Mutating a minibinder against 2-hydroxychromene-2-carboxylate isomerase

The target is 2-hydroxychromene-2-carboxylate isomerase from an Acidobacteriota bacterium.

Target sequence: MIQVPFYFDFISPYSWLALTQAPKMSARLGIRWELRPVVYAKLLEAHGLLGPGEVPAKRKAMFADLLRCSHLLGQPFSGPPAHPFRSLQALRIACLFRKQDGALDLCLALANAAWAEGRDLTDMAVLAEVVAAQGLLAEGLEERLQEPDLKADLRALTDGALAAGVFGVPTFLHDGELFWGHDRMEHLEKRITGDLPPAGEQLKELQRLRRGTDRPSLPVKGK

Starting binder: RTASELSAQDQARLILEIHRQMGDRMGRRLAIGPRDRRRVVRIARSGRPPSREARGFVRYLVDLASMFYSEEELLRRYREAQR

Structure prediction before any mutation:
Amino acid sequence: MIQVPFYFDFISPYSWLALTQAPKMSARLGIRWELRPVVYAKLLEAHGLLGPGEVPAKRKAMFADLLRCSHLLGQPFSGPPAHPFRSLQALRIACLFRKQDGALDLCLALANAAWAEGRDLTDMAVLAEVVAAQGLLAEGLEERLQEPDLKADLRALTDGALAAGVFGVPTFLHDGELFWGHDRMEHLEKRITGDLPPAGEQLKELQRLRRGTDRPSLPVKGK
Amino acid sequence: RTASELSAQDQARLILEIHRQMGDRMGRRLAIGPRDRRRVVRIARSGRPPSREARGFVRYLVDLASMFYSEEELLRRYREAQR
């Protein structure tokens, strides 16, 4: 059975849209998602990037696009109380349960709580309620999320994403190729079914393409 | 013990110590600017218990810093801030 790494952060509305489509796609294709919650802020920092919600023009365009996507996909949208928001505890929950049965449904429920239901993912009562509603153990959840080994696991998932070349979420990894964005799940499906041929030698040539000019990067002190 | 078990004032001192060592790089890692830094300074210097909002703010910064540092590294930097 094909296992596809799926990198996401609940702070991303496009990760939410990907999560809404993931169960049907996996059932249709007979594949399994390998869930990899990651801290998007660390991806942004590593690449010297700002998130779309941090750039005013991008934020405006992103919300308009999100409303179009949610409508066309039939996904009710309510939006979280604030964006960007602190997703770290929700990511730790995803990390804690990611290898258990029902992990995908839990991650979808967490994303829906924020994006479909407008709930506050920084509120441990909300998080515990979502975990319990999925039939998973919510007792002692806050204390369990503070365990050093769990924090290290989320850090390792995020560092592994960086090592794999992930720079944004959602991202899917298949046969060494990254498919970045919920709107590239269609490309991933066609690659798996064979309806989209591999990029082949031309991709290798493009990866060696010389950079003709560079813009000044953000300052980096103390390398 | 973990950095999240520190008082809000001690968490603020830890964040200031990381800033002292990292400079502008810390601001990018934690996405904080001059206003946020001034708020951390006020929490660190306060002789009074900080508000729930202030406690939440510094806890968030420490939690995010844990993505860049292990618990051992955070506690080592906290001890440096105590000196």

All structures and changes in binding described here are computational predictions, not measurements.

1. The first mutant changes binder Arg25 to Met, Arg28 to Tyr, Gly56 to Ala and Leu64 to Lys. Arg25 grazes target Glu45, Arg28 has no steady partner, the Gly56 backbone hydrogen-bonds to target Arg86, and Leu64 brushes target Val39, Ala41 and Leu88. Versus the running best, still the starting design, the mutant is predicted to bind worse. No reliable pose emerges. A lysine charge beside nonpolar residues is one possible cause.

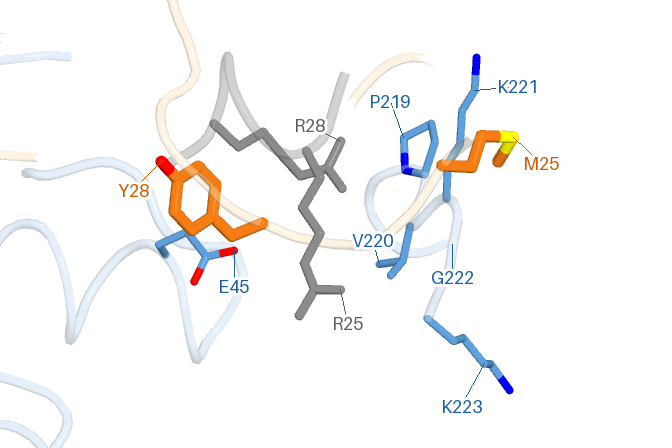
Arg28 to Tyr and Arg25 to Met, overlaid on the earlier pose near target Glu45 and Lys221, with old side chains gray, new ones orange and target residues blue. In every panel, a dashed line is a polar contact in that particular model; some don't hold up in repeat predictions, and the text doesn't count them.

2. Binder Tyr60, which rests against target Arg86 from helix 3, changes to Phe. In silico, this should lower affinity, and the complex cannot be placed with confidence. Only a hydroxyl is removed, suggesting that a polar group matters beside this arginine.

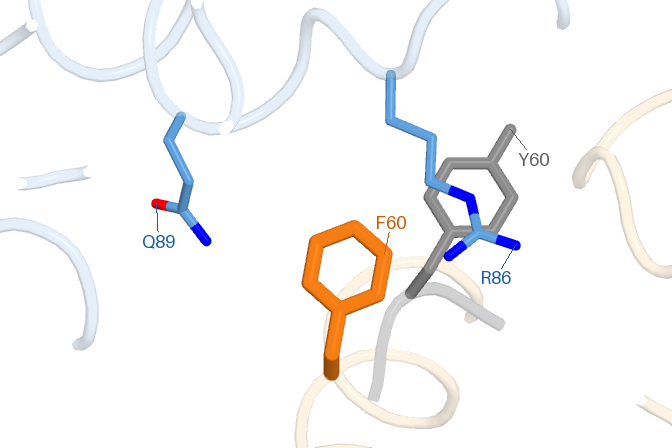
Tyr60 to Phe, with target Arg86 and Gln89.

3. The binder takes Arg28 to Trp, Ser66 to Glu, Met67 to Asn and Phe68 to Asp. Arg28 is unengaged, Ser66 hydrogen-bonds to target Arg92 and Arg155, Met67 lies against target Val39, Leu88, Leu154 and Arg155, and Phe68 covers target Lys42 and Glu45. Once these mutations are considered, binding is expected to decrease. The pose is uncertain, plausibly because polar groups replace the hydrophobic end of helix 3.

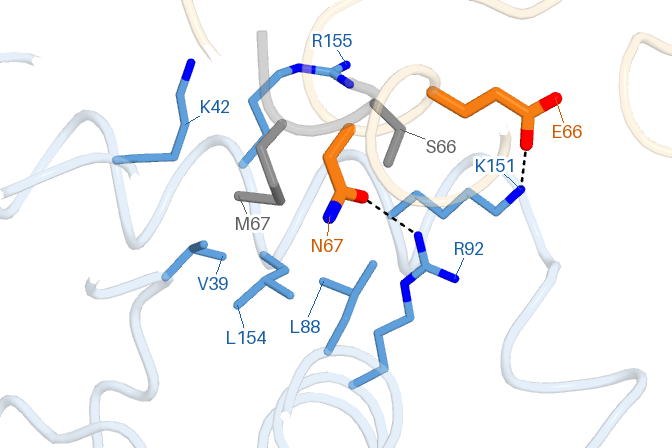
Met67 to Asn and Ser66 to Glu, with target Val39, Leu88, Arg92 and Arg155.

4. Binder Phe57 changes to Asn and Asp63 to Tyr. Phe57 skims target Arg86, while Asp63 touches target Leu88, hydrogen-bonds to Gln89 and forms a salt bridge with Arg92. As a result, predicted affinity decreases, with no dependable pose. Tyrosine cannot supply the salt bridge, although losing Phe57 may also matter.

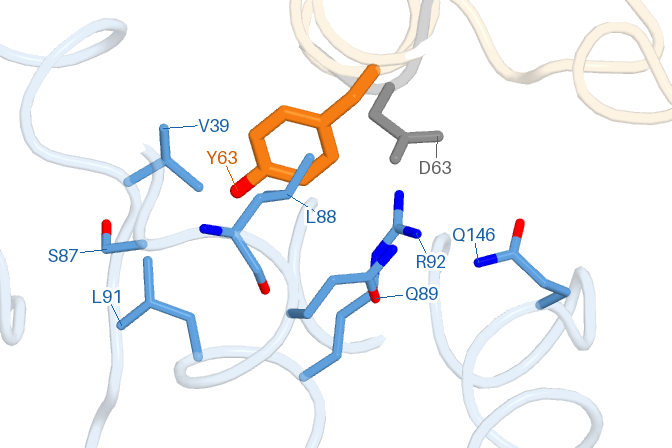
Asp63 to Tyr, overlaid on the earlier pose near target Leu88, Gln89 and Arg92.

5. Binder Glu71, whose side chain in helix 4 forms a salt bridge with target Lys151, changes to Gly. Versus the running best, this mutant is predicted to bind worse. Its placement is unresolved. Glycine removes the charge and tends to loosen helices, and either effect could be responsible.

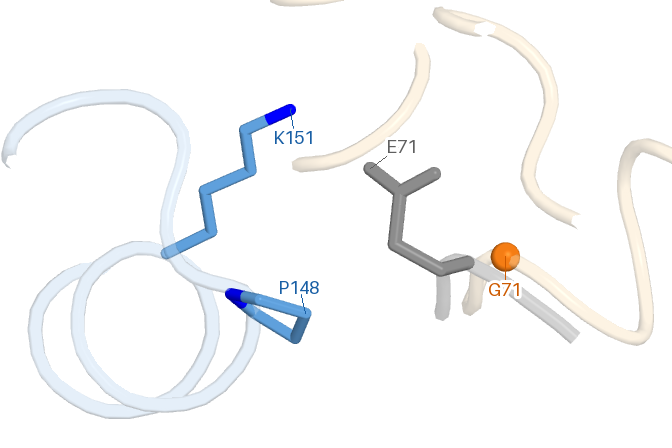
Glu71 to Gly, with target Pro148 and Lys151.

6. The binder takes Arg25 to Tyr and Leu64 to Tyr, replacing light contacts with target Glu45 and with target Val39 and Leu88, respectively. In silico, the pair should leave affinity about the same. The new rings press on those residues, while binder Arg29 trades its salt bridge with target Glu45 for a hydrogen bond to the target's Leu49 backbone. Gains and losses may cancel, and the starting design stays.

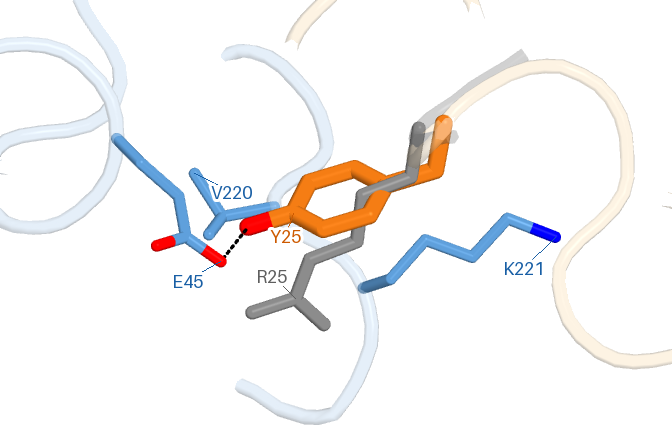
Arg25 to Tyr, with the old binder overlaid on the new pose near target Glu45 and Lys221.

7. This mutant changes binder Thr2 to Ser, Ser4 to Asp, Met67 to Phe and Ala81 to Leu. Thr2 grazes target Lys151, Ser4 hydrogen-bonds to target Gln146, Met67 occupies the target patch around Val39 and Leu154, and Ala81 has no partner. With these mutations considered, binding is expected to stay roughly level. The pose shifts, Asp4 pairs with target Lys151, and Phe67 keeps the methionine's contacts. The patch appears to accept a ring, but nothing is carried forward.

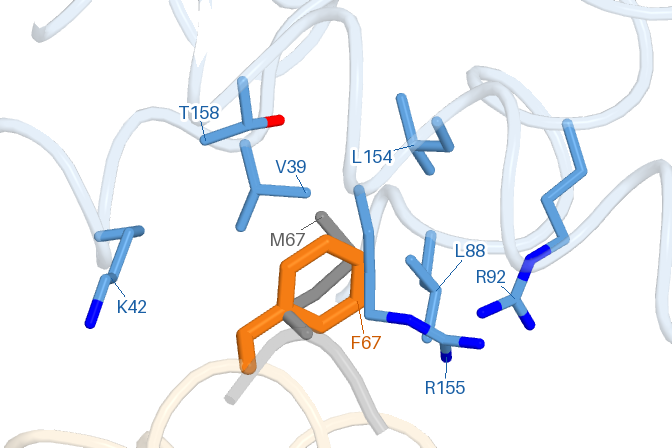
Met67 to Phe, with target Val39, Leu88, Leu154 and Arg155.

8. The binder takes Asp24 to Glu, Leu64 to Glu, Met67 to Glu and Ser70 to Val. Asp24 forms a salt bridge with target Lys221, Leu64 and Met67 face target Val39 and Leu88, and Ser70 brushes target Arg155. As a result, computed affinity decreases, and no convincing pose is found. Burying carboxylates against a hydrophobic patch is a likely penalty.

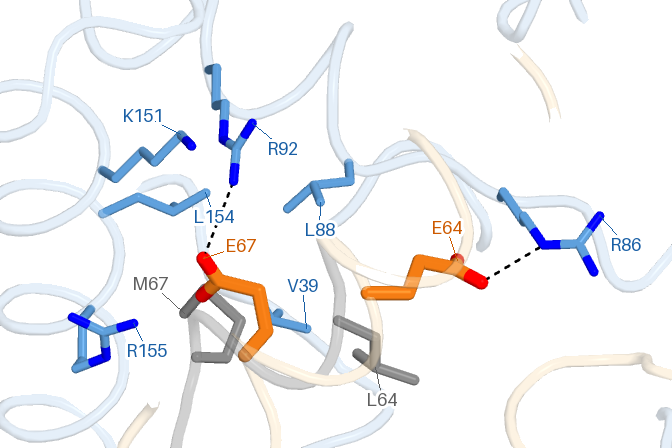
Met67 to Glu and Leu64 to Glu, with target Val39, Leu88 and Leu154.

9. Binder Tyr60 changes to Phe and Tyr69 to Phe. The former lies on target Arg86, and the latter just reaches target Arg155. Versus the running best, the mutant is predicted to bind worse. Its pose is unreliable, as with Phe60 alone, so the result says little about position 69.

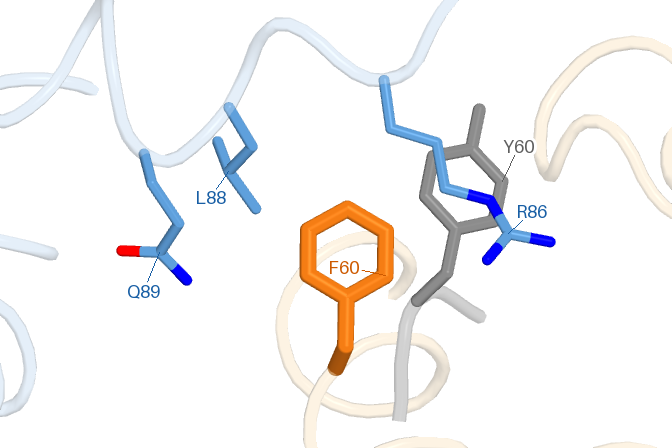
Tyr60 to Phe, with target Arg86, Leu88 and Gln89.

10. The binder takes Ala54 to Glu and Leu64 to Met. Ala54 makes no lasting target contact, and Leu64 sits loosely by target Val39, Ala41 and Leu88. In silico, the pair should raise affinity, and it becomes the running best. Met64 settles onto target Val39 and Leu88, while binder Met67 leaves target Leu88 and Leu154 for Thr158. Flexible methionine may fill the space better, though Glu54 could contribute without touching the target.

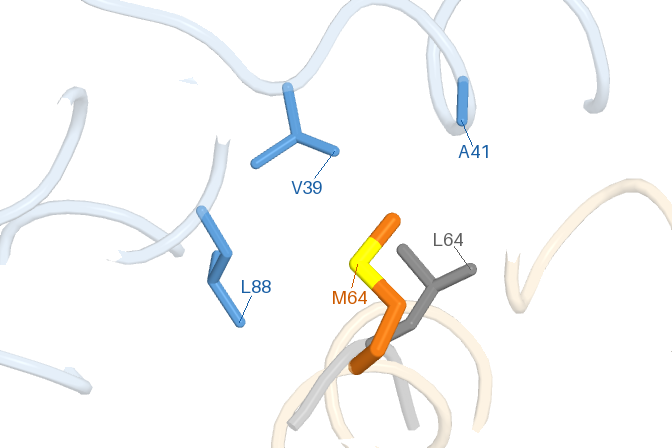
Leu64 to Met, with target Val39, Ala41 and Leu88.

11. Binder Tyr60, now against target Arg86 and Leu88, changes to Glu. Once this mutant is considered, binding is expected to increase greatly, and Glu60 is kept. It still lies along target Arg86 and adds a salt bridge to it. Binder Arg29 also gains contacts with target Ala41, Leu49 and Glu54. Charge complementarity probably explains why glutamate suits a site where phenylalanine fares poorly.

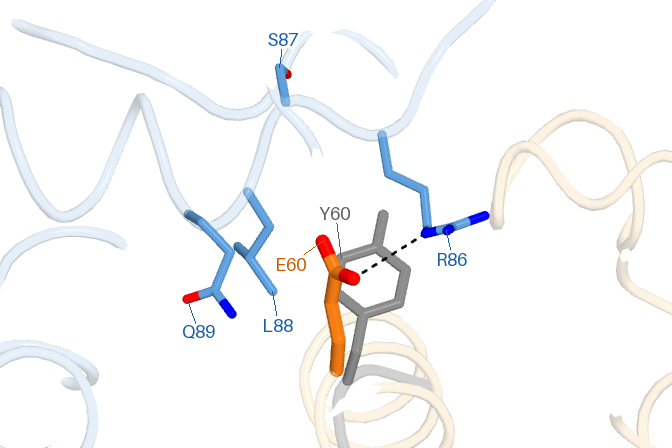
Tyr60 to Glu, with target Arg86, Leu88 and Gln89.

12. This mutant changes binder Arg25 to His, Arg28 to Gln, Arg29 to Thr and Phe68 to Val. Arg25 touches target Lys221, Arg28 pairs with target Glu54, Arg29 pairs with target Glu45 and Glu54, and Phe68 covers target Ala41, Lys42 and Glu45. As a result, predicted affinity decreases sharply, leaving no trustworthy pose. Both the loss of positive charge facing the glutamates and the smaller side chain at 68 may contribute.

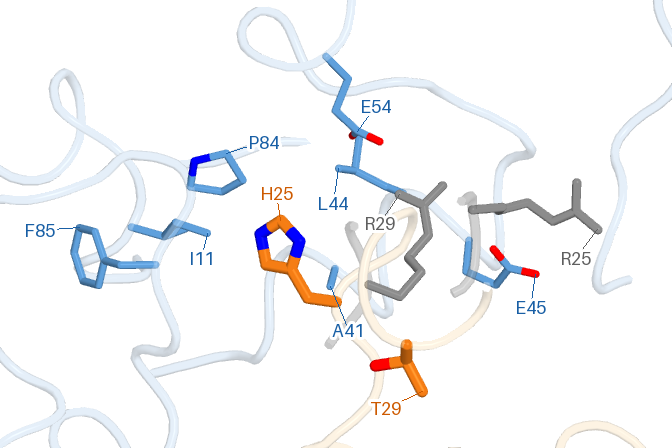
Arg29 to Thr and Arg25 to His, overlaid on the earlier pose near target Ala41, Glu45 and Glu54.

13. The binder takes Phe57 to Leu and Met67 to Phe. Phe57 leans on target Arg86, and Met67 on target Val39, Arg155 and Thr158. Versus the running best, the mutant is predicted to bind better, and both mutations are retained. Leu57 hardly reaches Arg86, while Phe67 spans target Val39, Lys42, Leu154 and Arg155. The ring may fill this patch more fully, but it brought no net gain in mutant 7, so its benefit may depend on context.

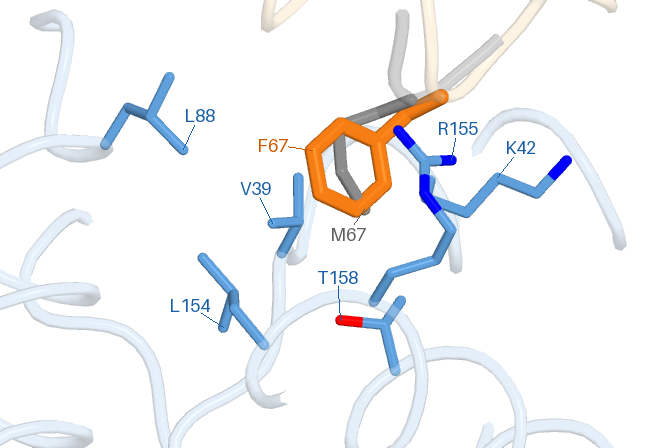
Met67 to Phe, with target Val39, Lys42, Leu154 and Arg155.

14. Binder Arg29 changes to Ser and Glu60 to Ala. Arg29 forms salt bridges with target Glu45 and Glu54, and Glu60 with target Arg86. In silico, the pair should lower affinity substantially. The short replacements only skim the target, and those salt bridges vanish. Lost charge pairing is the likely cause, though each site's share is unknown.

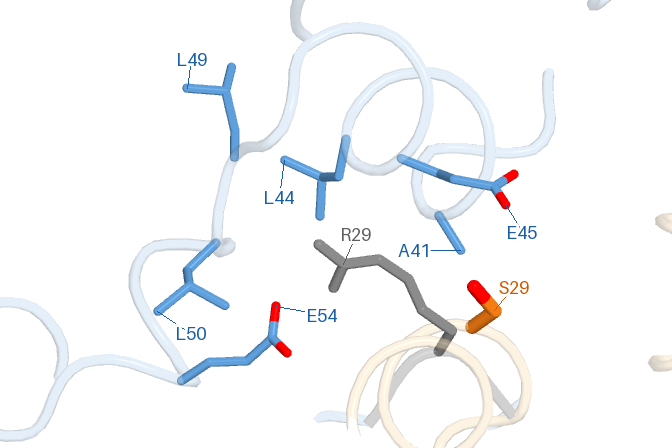
Arg29 to Ser, with target Ala41, Glu45, Leu49 and Glu54.

15. The binder takes Arg1 to Met, Ser7 to Pro, Leu61 to Tyr and Arg77 to Phe. Only Leu61 meets the target, lightly, at Arg86. With this set considered, binding is expected to increase, and all four mutations are carried forward. The pose shifts, and Tyr61 lies against target Arg86, while the other three remain out of contact. An aromatic face suits arginine's flat charged group, but its contribution is not isolated.

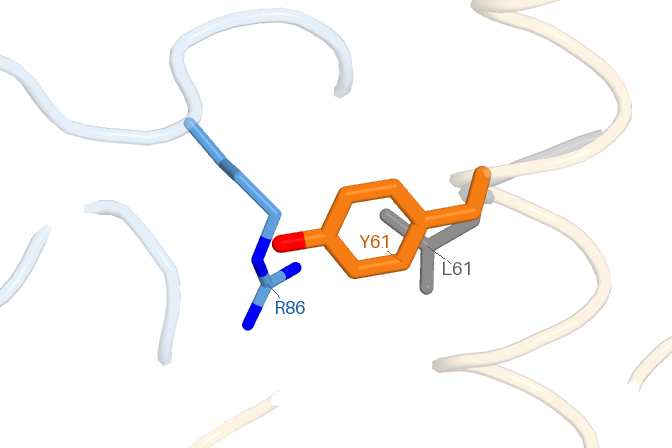
Leu61 to Tyr, with target Arg86.

16. Binder Arg59 changes to Tyr and Phe67 to Leu. Arg59 pairs with target Glu142 and hydrogen-bonds to Gln146, while Phe67 covers the target patch from Val39 to Arg155. As a result, modelled affinity decreases steeply. Tyr59 hydrogen-bonds to target Gln146 and Lys151 but loses the salt bridge. Leu67 keeps its packing on target Val39 but no longer reaches Leu154 or Arg155. Either loss could be costly.

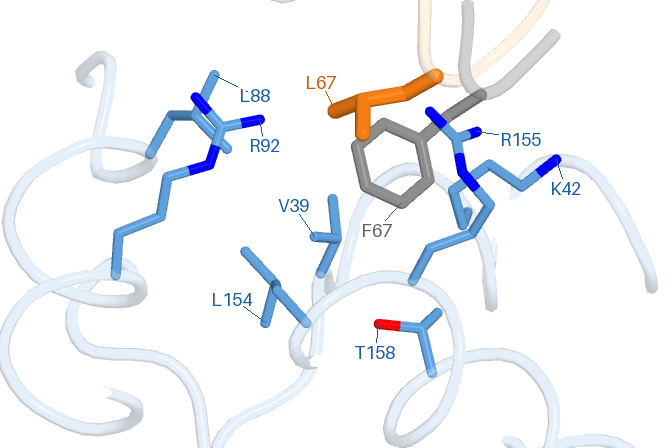
Phe67 to Leu, with target Val39, Lys42, Leu154 and Arg155.

17. This mutant changes binder Asp36 to Tyr, Arg39 to Gln, Glu60 to Arg and Phe68 to Tyr. Asp36 and Glu60 both pair with target Arg86, Arg39 places a like charge near it, and Phe68 covers target Ala41, Lys42 and Glu45. Versus the running best, it is predicted to bind far worse. No credible pose remains, plausibly because Arg86 loses its acidic partners and faces a new positive charge.

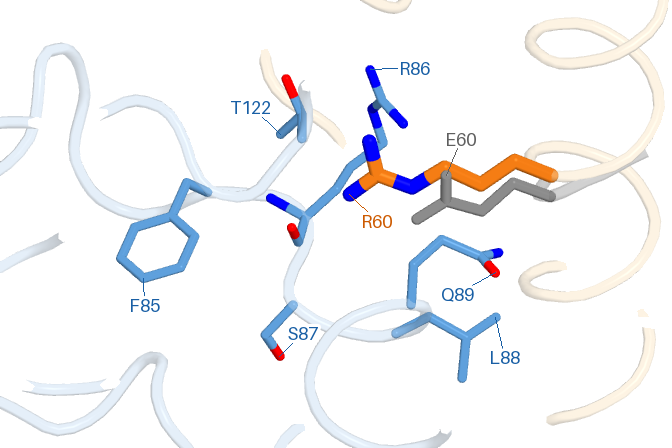
Glu60 to Arg, overlaid on the earlier pose near target Arg86, Leu88 and Gln89.

18. Binder Gly56, now without a steady target contact, changes to Ala. In silico, this should not appreciably alter affinity. The methyl grazes target Glu142, and binder Met64 loses contact with target Leu88. The position seems to tolerate a small addition, and the running best stands.

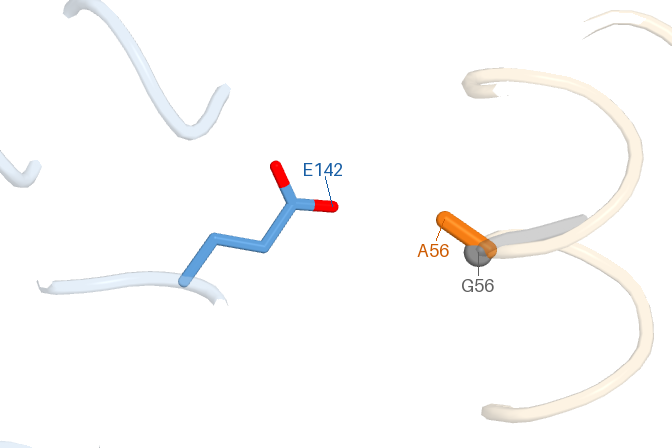
Gly56 to Ala, with target Glu142.

The best design overall is mutant 15, which also carries the mutations of mutants 10, 11 and 13. It has a confidently modelled interface and is predicted to bind far better than the start.

Final binder: MTASELPAQDQARLILEIHRQMGDRMGRRLAIGPRDRRRVVRIARSGRPPSREERGLVREYVDMASFFYSEEELLRFYREAQR

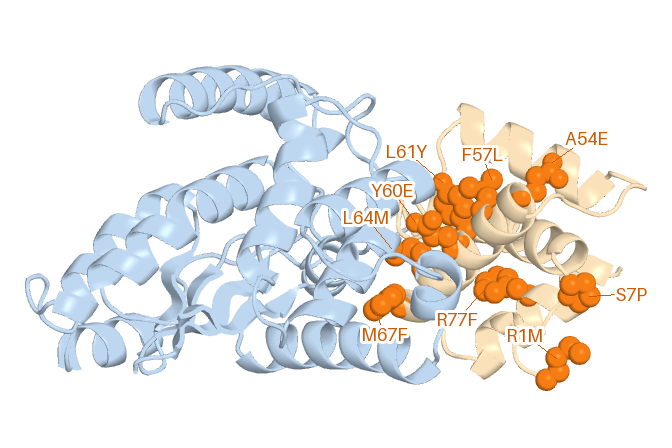
The final complex, with the target pale blue, the binder pale orange and side chains that differ from the start as orange spheres.

The predictions favor a binder whose helix 3 combines charge pairing with hydrophobic packing. The clearest preference is for glutamate at binder position 60, facing target Arg86, which binder Asp36 and Tyr61 also engage. Hydrophobic side chains suit binder positions 64, 67 and 68: methionine on target Val39 and Leu88, phenylalanine reaching target Leu154 and Arg155, and another phenylalanine over target Ala41, Lys42 and Glu45.

Around this core, binder Asp63 pairs with target Arg92 and Lys151, and binder Ser66 hydrogen-bonds to target Arg155. Binder Arg52 meets target Glu142 and Glu143, and binder Arg59 meets Glu142 and Gln146. The predictions disfavor phenylalanine at 60. On evidence from combined mutations only, they also disfavor alanine or arginine there, charges at 64, polar or smaller residues at 67 and 68, and removal of the charges at 29, 59 or 63.